Minibinder variants against a PilZ domain-containing protein

The binder covers a patch of strands and neighbouring loops on a PilZ domain-containing protein from unclassified Elusimicrobiota. The strands present a tryptophan, a tyrosine and a few charged side chains, while the loops add prolines, a histidine and a phenylalanine.

Target sequence, possibly one domain of the protein: MNLNSADSYIPAEIKTSLDLPPLWGRLGSLSPGEAELVSHFELPRGKVIALSFQLGRSAFEEIRARIKKVLRDEDGYYNYSLVFLDPAQAELLRAAIAGTLPPSV

Starting minibinder, 70 residues: PSFREVNRLIAMTPKKEISRSHVKLLREAYKEEAKTASEEVKEARIEIIKVYVEAFPEEEREAILEEILN

Backbone model:
């Protein structure tokens, strides 16, 4: 699922610690096992973060992900490749993603 | 708006569109919530603010940061 267009980005809350203020970013793509995230904020490769976001009518809270890749683009944004760590959360995402797609003919 | 809401707004704003109106929002939210925040939380918010202040020319950054925090 590609989320990176003028009409379809998803704001995502990024928690790096339970007792610190969250950061924010944009989800650029989303699948049950992986995501792409763009943010102003630098986070190290390998770090585990918790994402909260809304996909259609479904709200997702504290979806655990590990940063696999970090790329700083020419505009100074950080682009992240993420993998989701909890299979139960991944299945909930699968169902929600399927619900946003048009039916096949 | 709360610091969380202002943070979200600015995080979704292109760097070149971050402006003095956002500085005012950061100042108001930071000062109000600093009254009840732990030192650890205040320091984390200051680090967030510093990232957004980098959108401004280097010669303005110290003054803008001081405006928000004081």
């Amino acid at each position: 699922m590609n989320l990176n267009s003028a009409d379809s980005y998803i704001p995502a809350e990024i928690k790096t610690s339970l007792d610190l203020p969250p950061l924010w970013g944009r989800l650029g793509s989303l699948s049950p096992g992986e995501a792409e995230l763009v943010s102003h904020f630098e986070l190290p490769r390998g770090k585990v973060i918790a994402l909260s976001f809304q996909l259609g009518r479904s709200a997702f809270e504290e979806i655990r992900a590990r940063i696999k890749k970090v790329l700083r683009d020419e505009d100074g944004y950080y682009n992240y490749s993420l993998v989701f760590l909890d299979p139960a959360q991944a299945e909930l995402l699968r169902a929600a993603i399927a619900g946003t797609l048009p039916p096949s003919v | 708006p709360s610091f969380r809401e202002v943070n979200r707004l600015i995080a979704m704003t292109p760097k070149k569109e971050i402006s003095r109106s956002h500085v005012k929002l950061l100042r108001e939210a930071y000062k109000e919530e600093a009254k009840t925040a732990s030192e650890e939380v205040k320091e984390a918010r200051i680090e967030i603010i510093k990232v957004y202040v980098e959108a401004f020319p280097e010669e303005e950054r110290e003054a803008i940061l001081e405006e928000i925090l004081n």

Binder helix 1 lies across target W24, the following loop reaches target D75, G76 and Y77, and helix 3 covers target L20, P21, L23, H40 and F41. All structures and outcomes here are computed rather than measured, and real binding may differ.

Variant 1. E40→K reverses the charge of a helix 3 residue that rests against target L20. According to the structural model, this decreases binding. The lysine finds no lasting partner, and binder K15 loses its hydrogen bond to target D75, although the binder T13 backbone gains one to target Y77. The losses may outweigh the gain, and the starting design remains the running best.

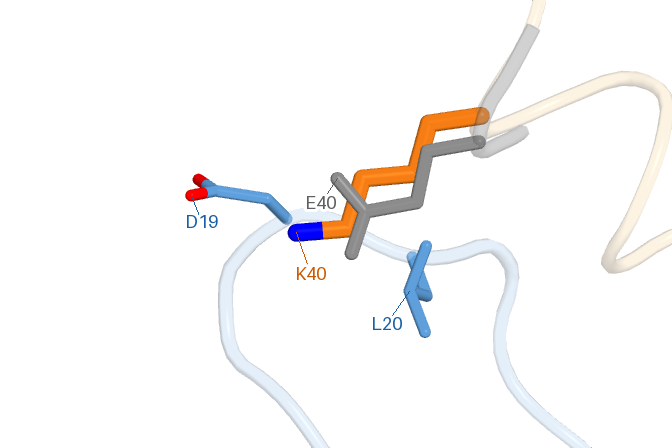
E40→K beside target D19 and L20, with the old side chain gray, the new one orange and target residues blue. The close-ups each come from a single predicted structure, whose polar contacts are dashed; the text follows the consensus of the predictions, so the two can differ.

Variant 2. N7→I replaces a helix 1 asparagine that hydrogen bonds to the backbone of target P22 and lies against target W24. For this variant, binding probably deteriorates sharply. The binder can no longer be placed reliably. Isoleucine has no side-chain donor for that bond, and its branching near the backbone may also fit poorly.

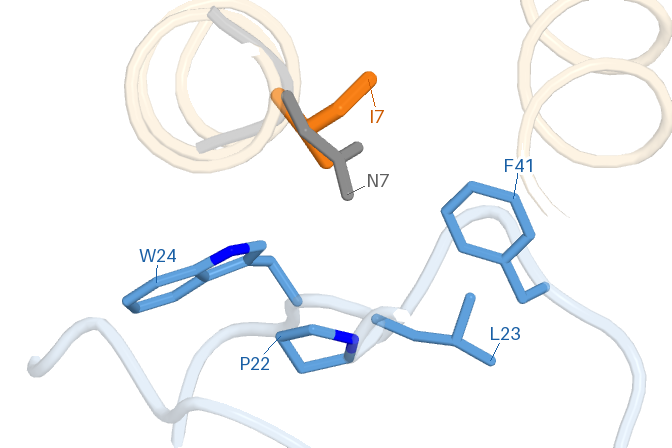
N7→I laid onto the earlier design's pose, with target P22, L23, W24 and F41.

Variant 3. A63→E adds a charge in helix 4, where the alanine makes no consistent contact with the target. Relative to the running best, the predicted interaction is neither stronger nor weaker. The glutamate also stays off the interface, which likely explains the result, and the running best is unchanged.

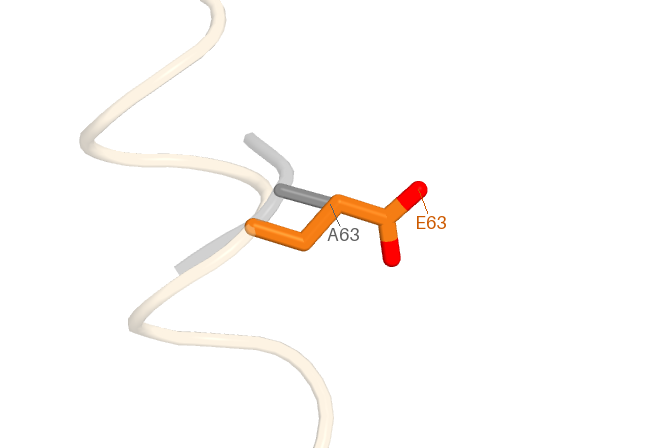
A63→E, with no target residue near enough to draw.

Variant 4. V41→I enlarges a helix 3 side chain that sits against target P21. The substitution is expected to leave binding about as is. Isoleucine only grazes target D19 and P21, so its extra carbon seems to bury little additional surface. Valine stays.

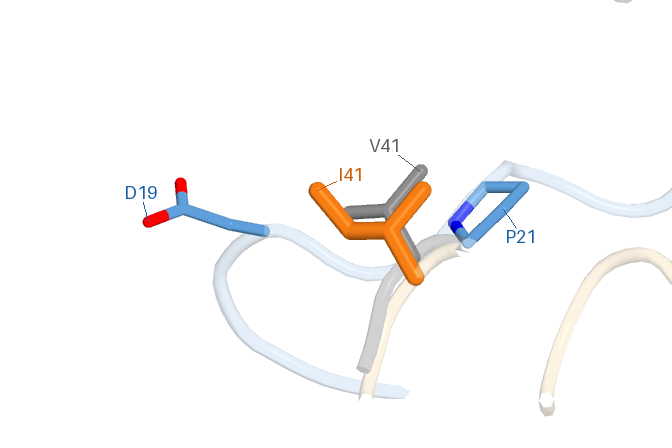
V41→I near target D19 and P21.

Variant 5. N7→Q lengthens the helix 1 amide that bonds to the target P22 backbone and touches target W24. Here the computed binding verdict is favorable, and the variant becomes the running best. Glutamine keeps both interactions. Binder A11 now meets target G25, and the backbones of binder A11 and T13 bond to target R26 and Y77, respectively. Meanwhile, binder M12 leaves target G25, and binder K15 leaves target H40 and G76. The longer reach may let helix 1 settle better against the strands without giving up its bond to P22.

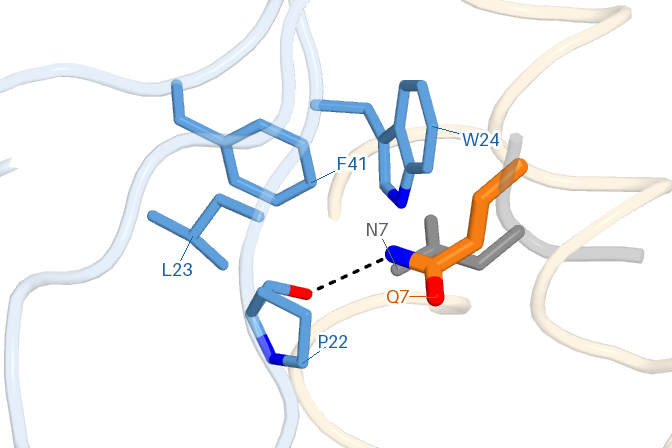
N7→Q among target P22, L23, W24 and F41.

Variant 6. K15→R alters a loop residue that touches and hydrogen bonds to target D75 and Y77, close to the like charge of target R72. According to the structural model, binding is essentially unaffected. Arginine reproduces these contacts and the nearness to R72, so it apparently offers nothing new. Lysine stays.

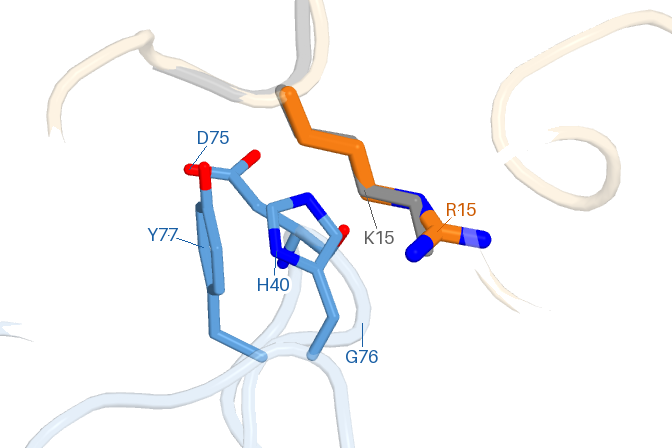
K15→R with target H40, D75, G76 and Y77.

Variant 7. V51→F puts an aromatic ring in helix 3 where valine nestles against target H40 and F41. Predicted binding deteriorates greatly. No dependable bound arrangement emerges, plausibly because the space beside the two target rings is too small for a third.

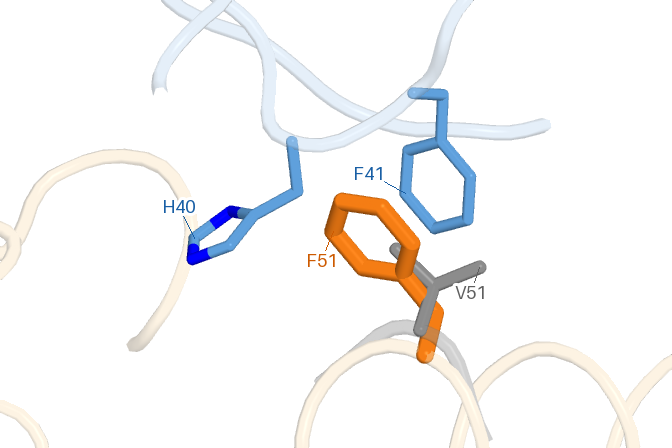
V51→F laid onto the earlier design's pose, beside target H40 and F41.

Variant 8. R4→H + I18→Y changes a helix 1 arginine that forms a salt bridge with target E13 and leans on target W24, along with a loop isoleucine that skims target H40 and Y77. Relative to the running best, the modelled interaction is much weaker. The histidine hydrogen bonds to target E13 and W24, and the tyrosine to target H40. However, binder Q7 loses its bond to target P22, and binder A11 leaves target G25. A disturbed helix 1 may be the cost, but neither substitution can be blamed alone.

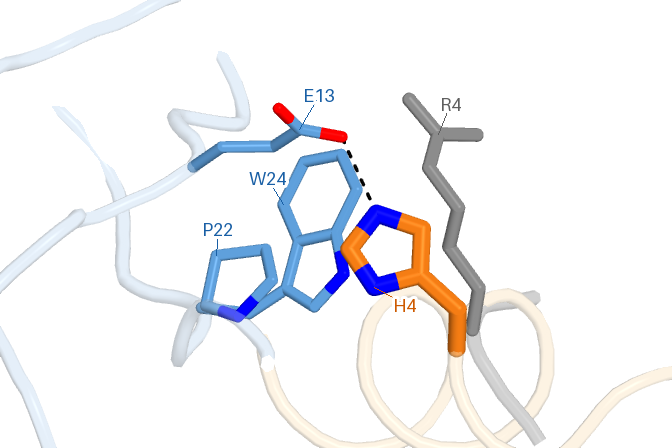
R4→H with target E13, P22 and W24.

Variant 9. I10→V trims a helix 1 residue that has only glancing contact with target H40. The substitution is expected to weaken binding severely. The model finds no convincing placement for the binder. So faint a contact does not explain the loss, though the isoleucine might help support the binder's own fold.

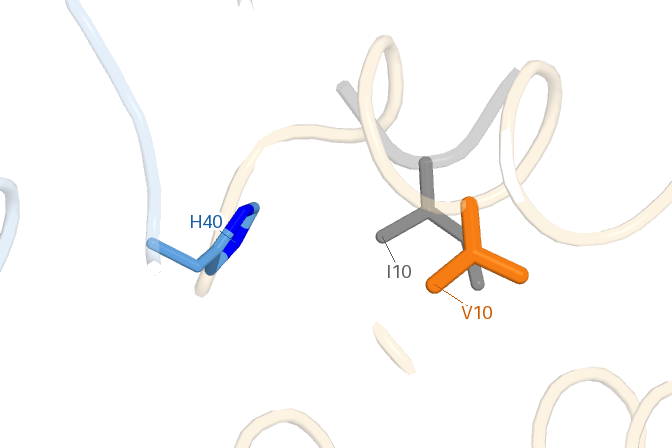
Binder I10→V near target H40.

Variant 10. R45→T shortens a helix 3 residue that brushes target P21. The computed binding verdict is neutral, and arginine stays. Threonine touches the proline just as lightly, suggesting that neither polar side chain makes much use of its nonpolar ring.

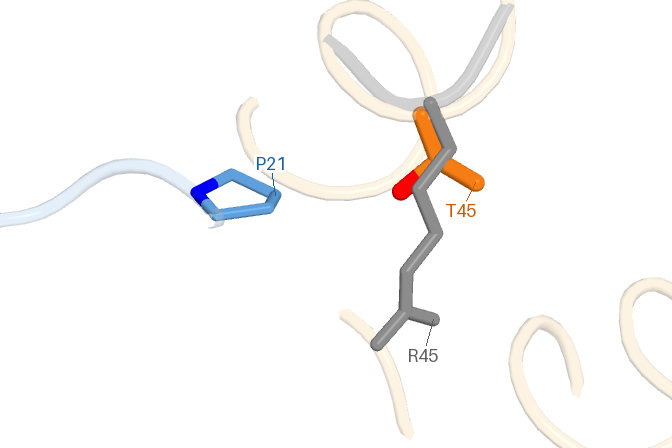
R45→T beside target P21.

Variant 11. R4→E + I48→L reverses the charge paired with target E13 and reshapes a helix 3 residue seated on target L23 and F41. According to the structural model, the pair decreases binding. The glutamate bonds to target W24 but sits near the like charge of E13, while the leucine keeps only F41. Despite new backbone hydrogen bonds elsewhere, binder K15 loses its bond to target D75, and binder A44 and Y52 part from target P21 and F41, respectively. Charge repulsion and looser helix 3 packing could both contribute.

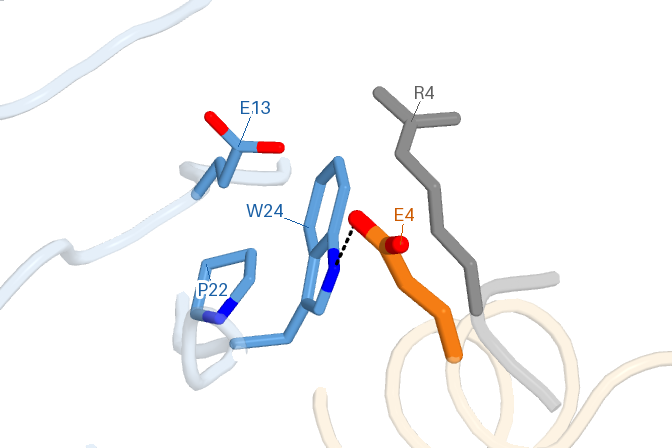
R4→E with target E13, P22 and W24.

Variant 12. P14→V + E40→Y replaces a loop proline in light contact with target Y77 and the helix 3 glutamate against target L20. For this variant, binding probably deteriorates a great deal. The complex is too uncertain to read contacts from. Losing proline may loosen the loop, or tyrosine may displace helix 3, and this variant cannot separate the two.

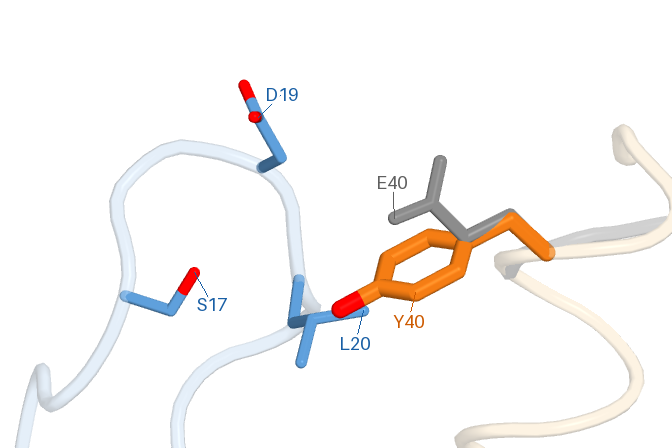
E40→Y laid onto the earlier design's pose, with target S17, D19 and L20.

Variant 13. R4→K + E40→Y keeps a positive charge at the position touching target E13 and W24, and again places tyrosine at the one touching target L20. Relative to the running best, the predicted interaction is far weaker. Lysine preserves the arginine's contacts. Tyrosine bonds to the backbones of target D19 and L20 and meets target P21, but binder Q7 loses its bond to target P22. Tyrosine's presence in both this variant and the previous one makes it a suspect, although it is never tested alone.

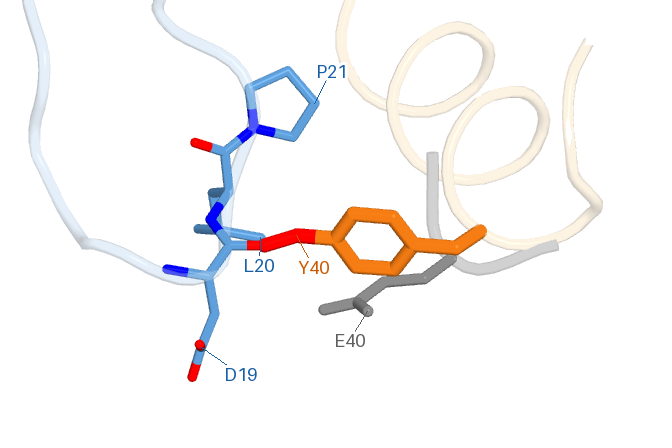
E40→Y with target D19, L20 and P21.

Variant 14. R45→L + A63→E changes the helix 3 arginine at the edge of target P21 and the helix 4 alanine outside the interface. The pair is expected to improve binding, and both substitutions enter the running best. Leucine now sits firmly against P21, while the glutamate still has no target partner. Since A63→E alone is neutral in variant 3, the gain more likely comes from matching a hydrophobic side chain to the proline ring.

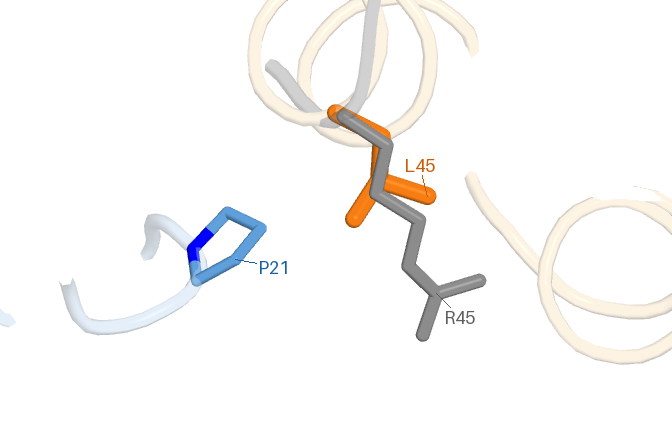
R45→L beside target P21.

Variant 15. R8→Y + M12→E alters neighbouring turns of helix 1, where arginine covers target P11 and W24, and methionine covers target Y9, P11 and R26. The computed binding verdict is strongly unfavorable. No trustworthy docked structure results. Glutamate may be costly to bury in methionine's place, and a rigid tyrosine may crowd target W24, but their separate effects are unknown.

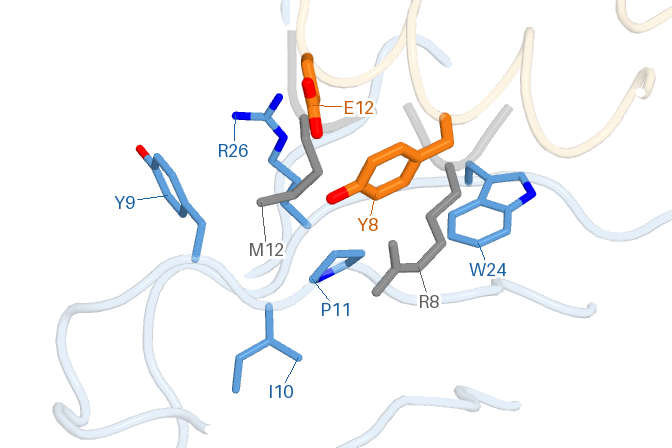
R8→Y + M12→E with target Y9, I10, P11, W24 and R26.

Variant 16. R4→N puts a short, neutral amide in place of the helix 1 arginine that pairs with target E13 and lies along target W24. According to the structural model, this increases binding, and it is carried forward. Asparagine makes a hydrogen bond to W24 and gives up the salt bridge, which therefore appears dispensable. The contacts do not fully explain the gain, since histidine and glutamate also bond to W24 in variants 8 and 11, albeit alongside other substitutions.

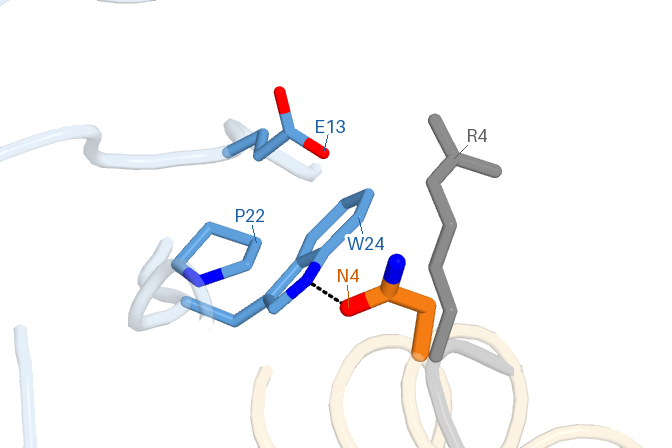
R4→N with target E13, P22 and W24.

Variant 17. Q7→M removes the helix 1 amide that bonds to the target P22 backbone beside target W24. For this variant, modelled binding deteriorates. Methionine contacts target L23, W24 and F41, and binder N4 settles against W24, but the bond to P22 is gone. The added nonpolar contact seems not to repay that loss.

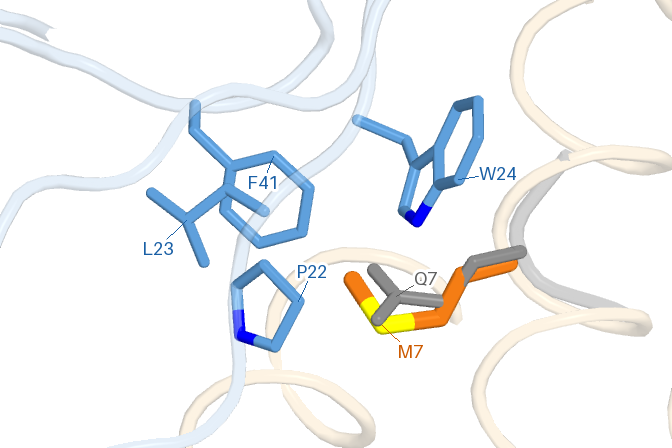
Q7→M among target P22, L23, W24 and F41.

Variant 18. E40→L makes the helix 3 residue against target L20 hydrophobic. Relative to the running best, the predicted interaction is about equally strong, so glutamate stays. Leucine keeps the same contact, suggesting that glutamate's carbon chain already supplies what this spot rewards.

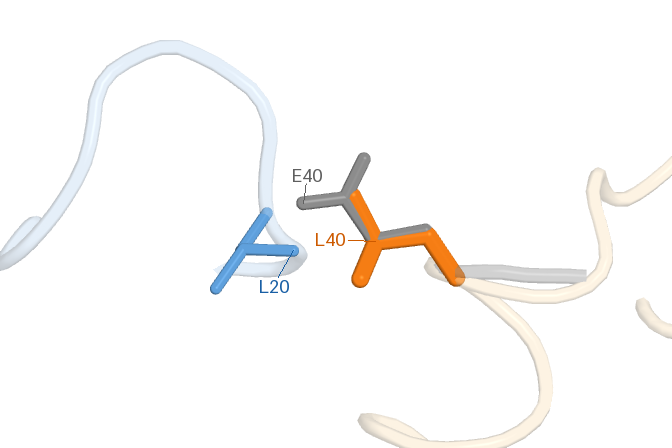
E40→L beside target L20.

Variant 19. Q7→I + I10→L changes two helix 1 residues, the glutamine engaging target P22 and W24 and the isoleucine grazing target H40. The pair is expected to weaken binding greatly. Binder I7 touches W24 without bonding to P22, and binder L10 remains marginal at H40. Binder N4 gains contacts with target E13 and W24, and binder I48 with target P21, but binder T13 loses its bond to target Y77. The missing amide is a likely contributor, as in variants 2 and 17, though the leucine may share responsibility.

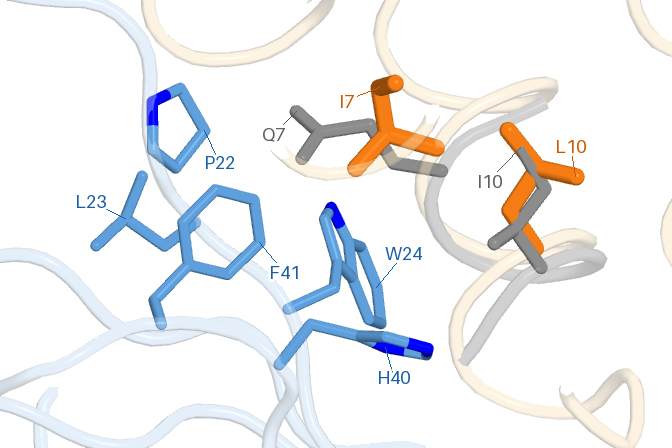
Q7→I + I10→L with target P22, L23, W24, H40 and F41.

The best design overall is variant 16, carrying R4→N + N7→Q + R45→L + A63→E. It is predicted to bind far better than the start, and its interface is modelled with confidence.

Final sequence: PSFNEVQRLIAMTPKKEISRSHVKLLREAYKEEAKTASEEVKEALIEIIKVYVEAFPEEEREEILEEILN

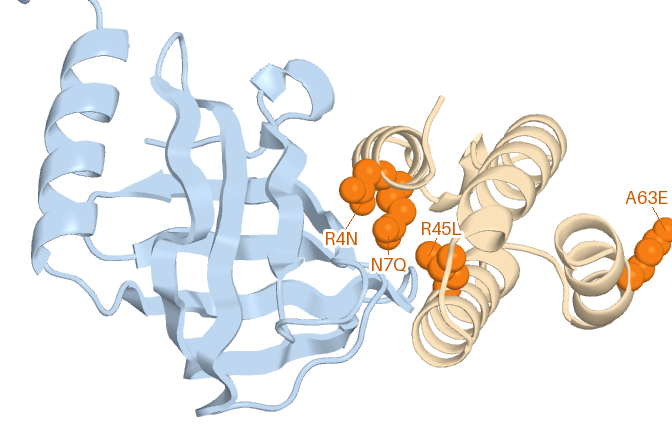
The final complex, with the target pale blue, the binder pale orange and side chains that differ from the start as orange spheres.

For this target, the predictions favor a helix 1 that combines hydrogen bonding with cover for target W24. Binder position 7 does best with glutamine, which reaches the target P22 backbone, and position 4 with asparagine, which bonds to W24. Binder R8, A11 and M12 cover the surrounding strand surface, while binder T13 and K15 tie the loop to target D75 through Y77. On helix 3, the predictions favor modest nonpolar side chains: binder V41, A44 and L45 around target P21, binder I48 on target L23 and F41, and binder V51, beside the aromatic Y52, against target H40 and F41. Binder position 40 accepts glutamate or leucine, position 15 lysine or arginine, and position 63 alanine or glutamate.

On the binder, the predictions disfavor a nonpolar residue at 7, valine at 10, lysine at 40 and a bulky ring at 51. Tyrosine at 8 or 40 and glutamate at 4 or 12 are also suspect, though only on evidence from paired substitutions. Above all, they favor preserving the hydrogen bond to the target P22 backbone, since every variant that loses it fares worse, whatever contacts it gains.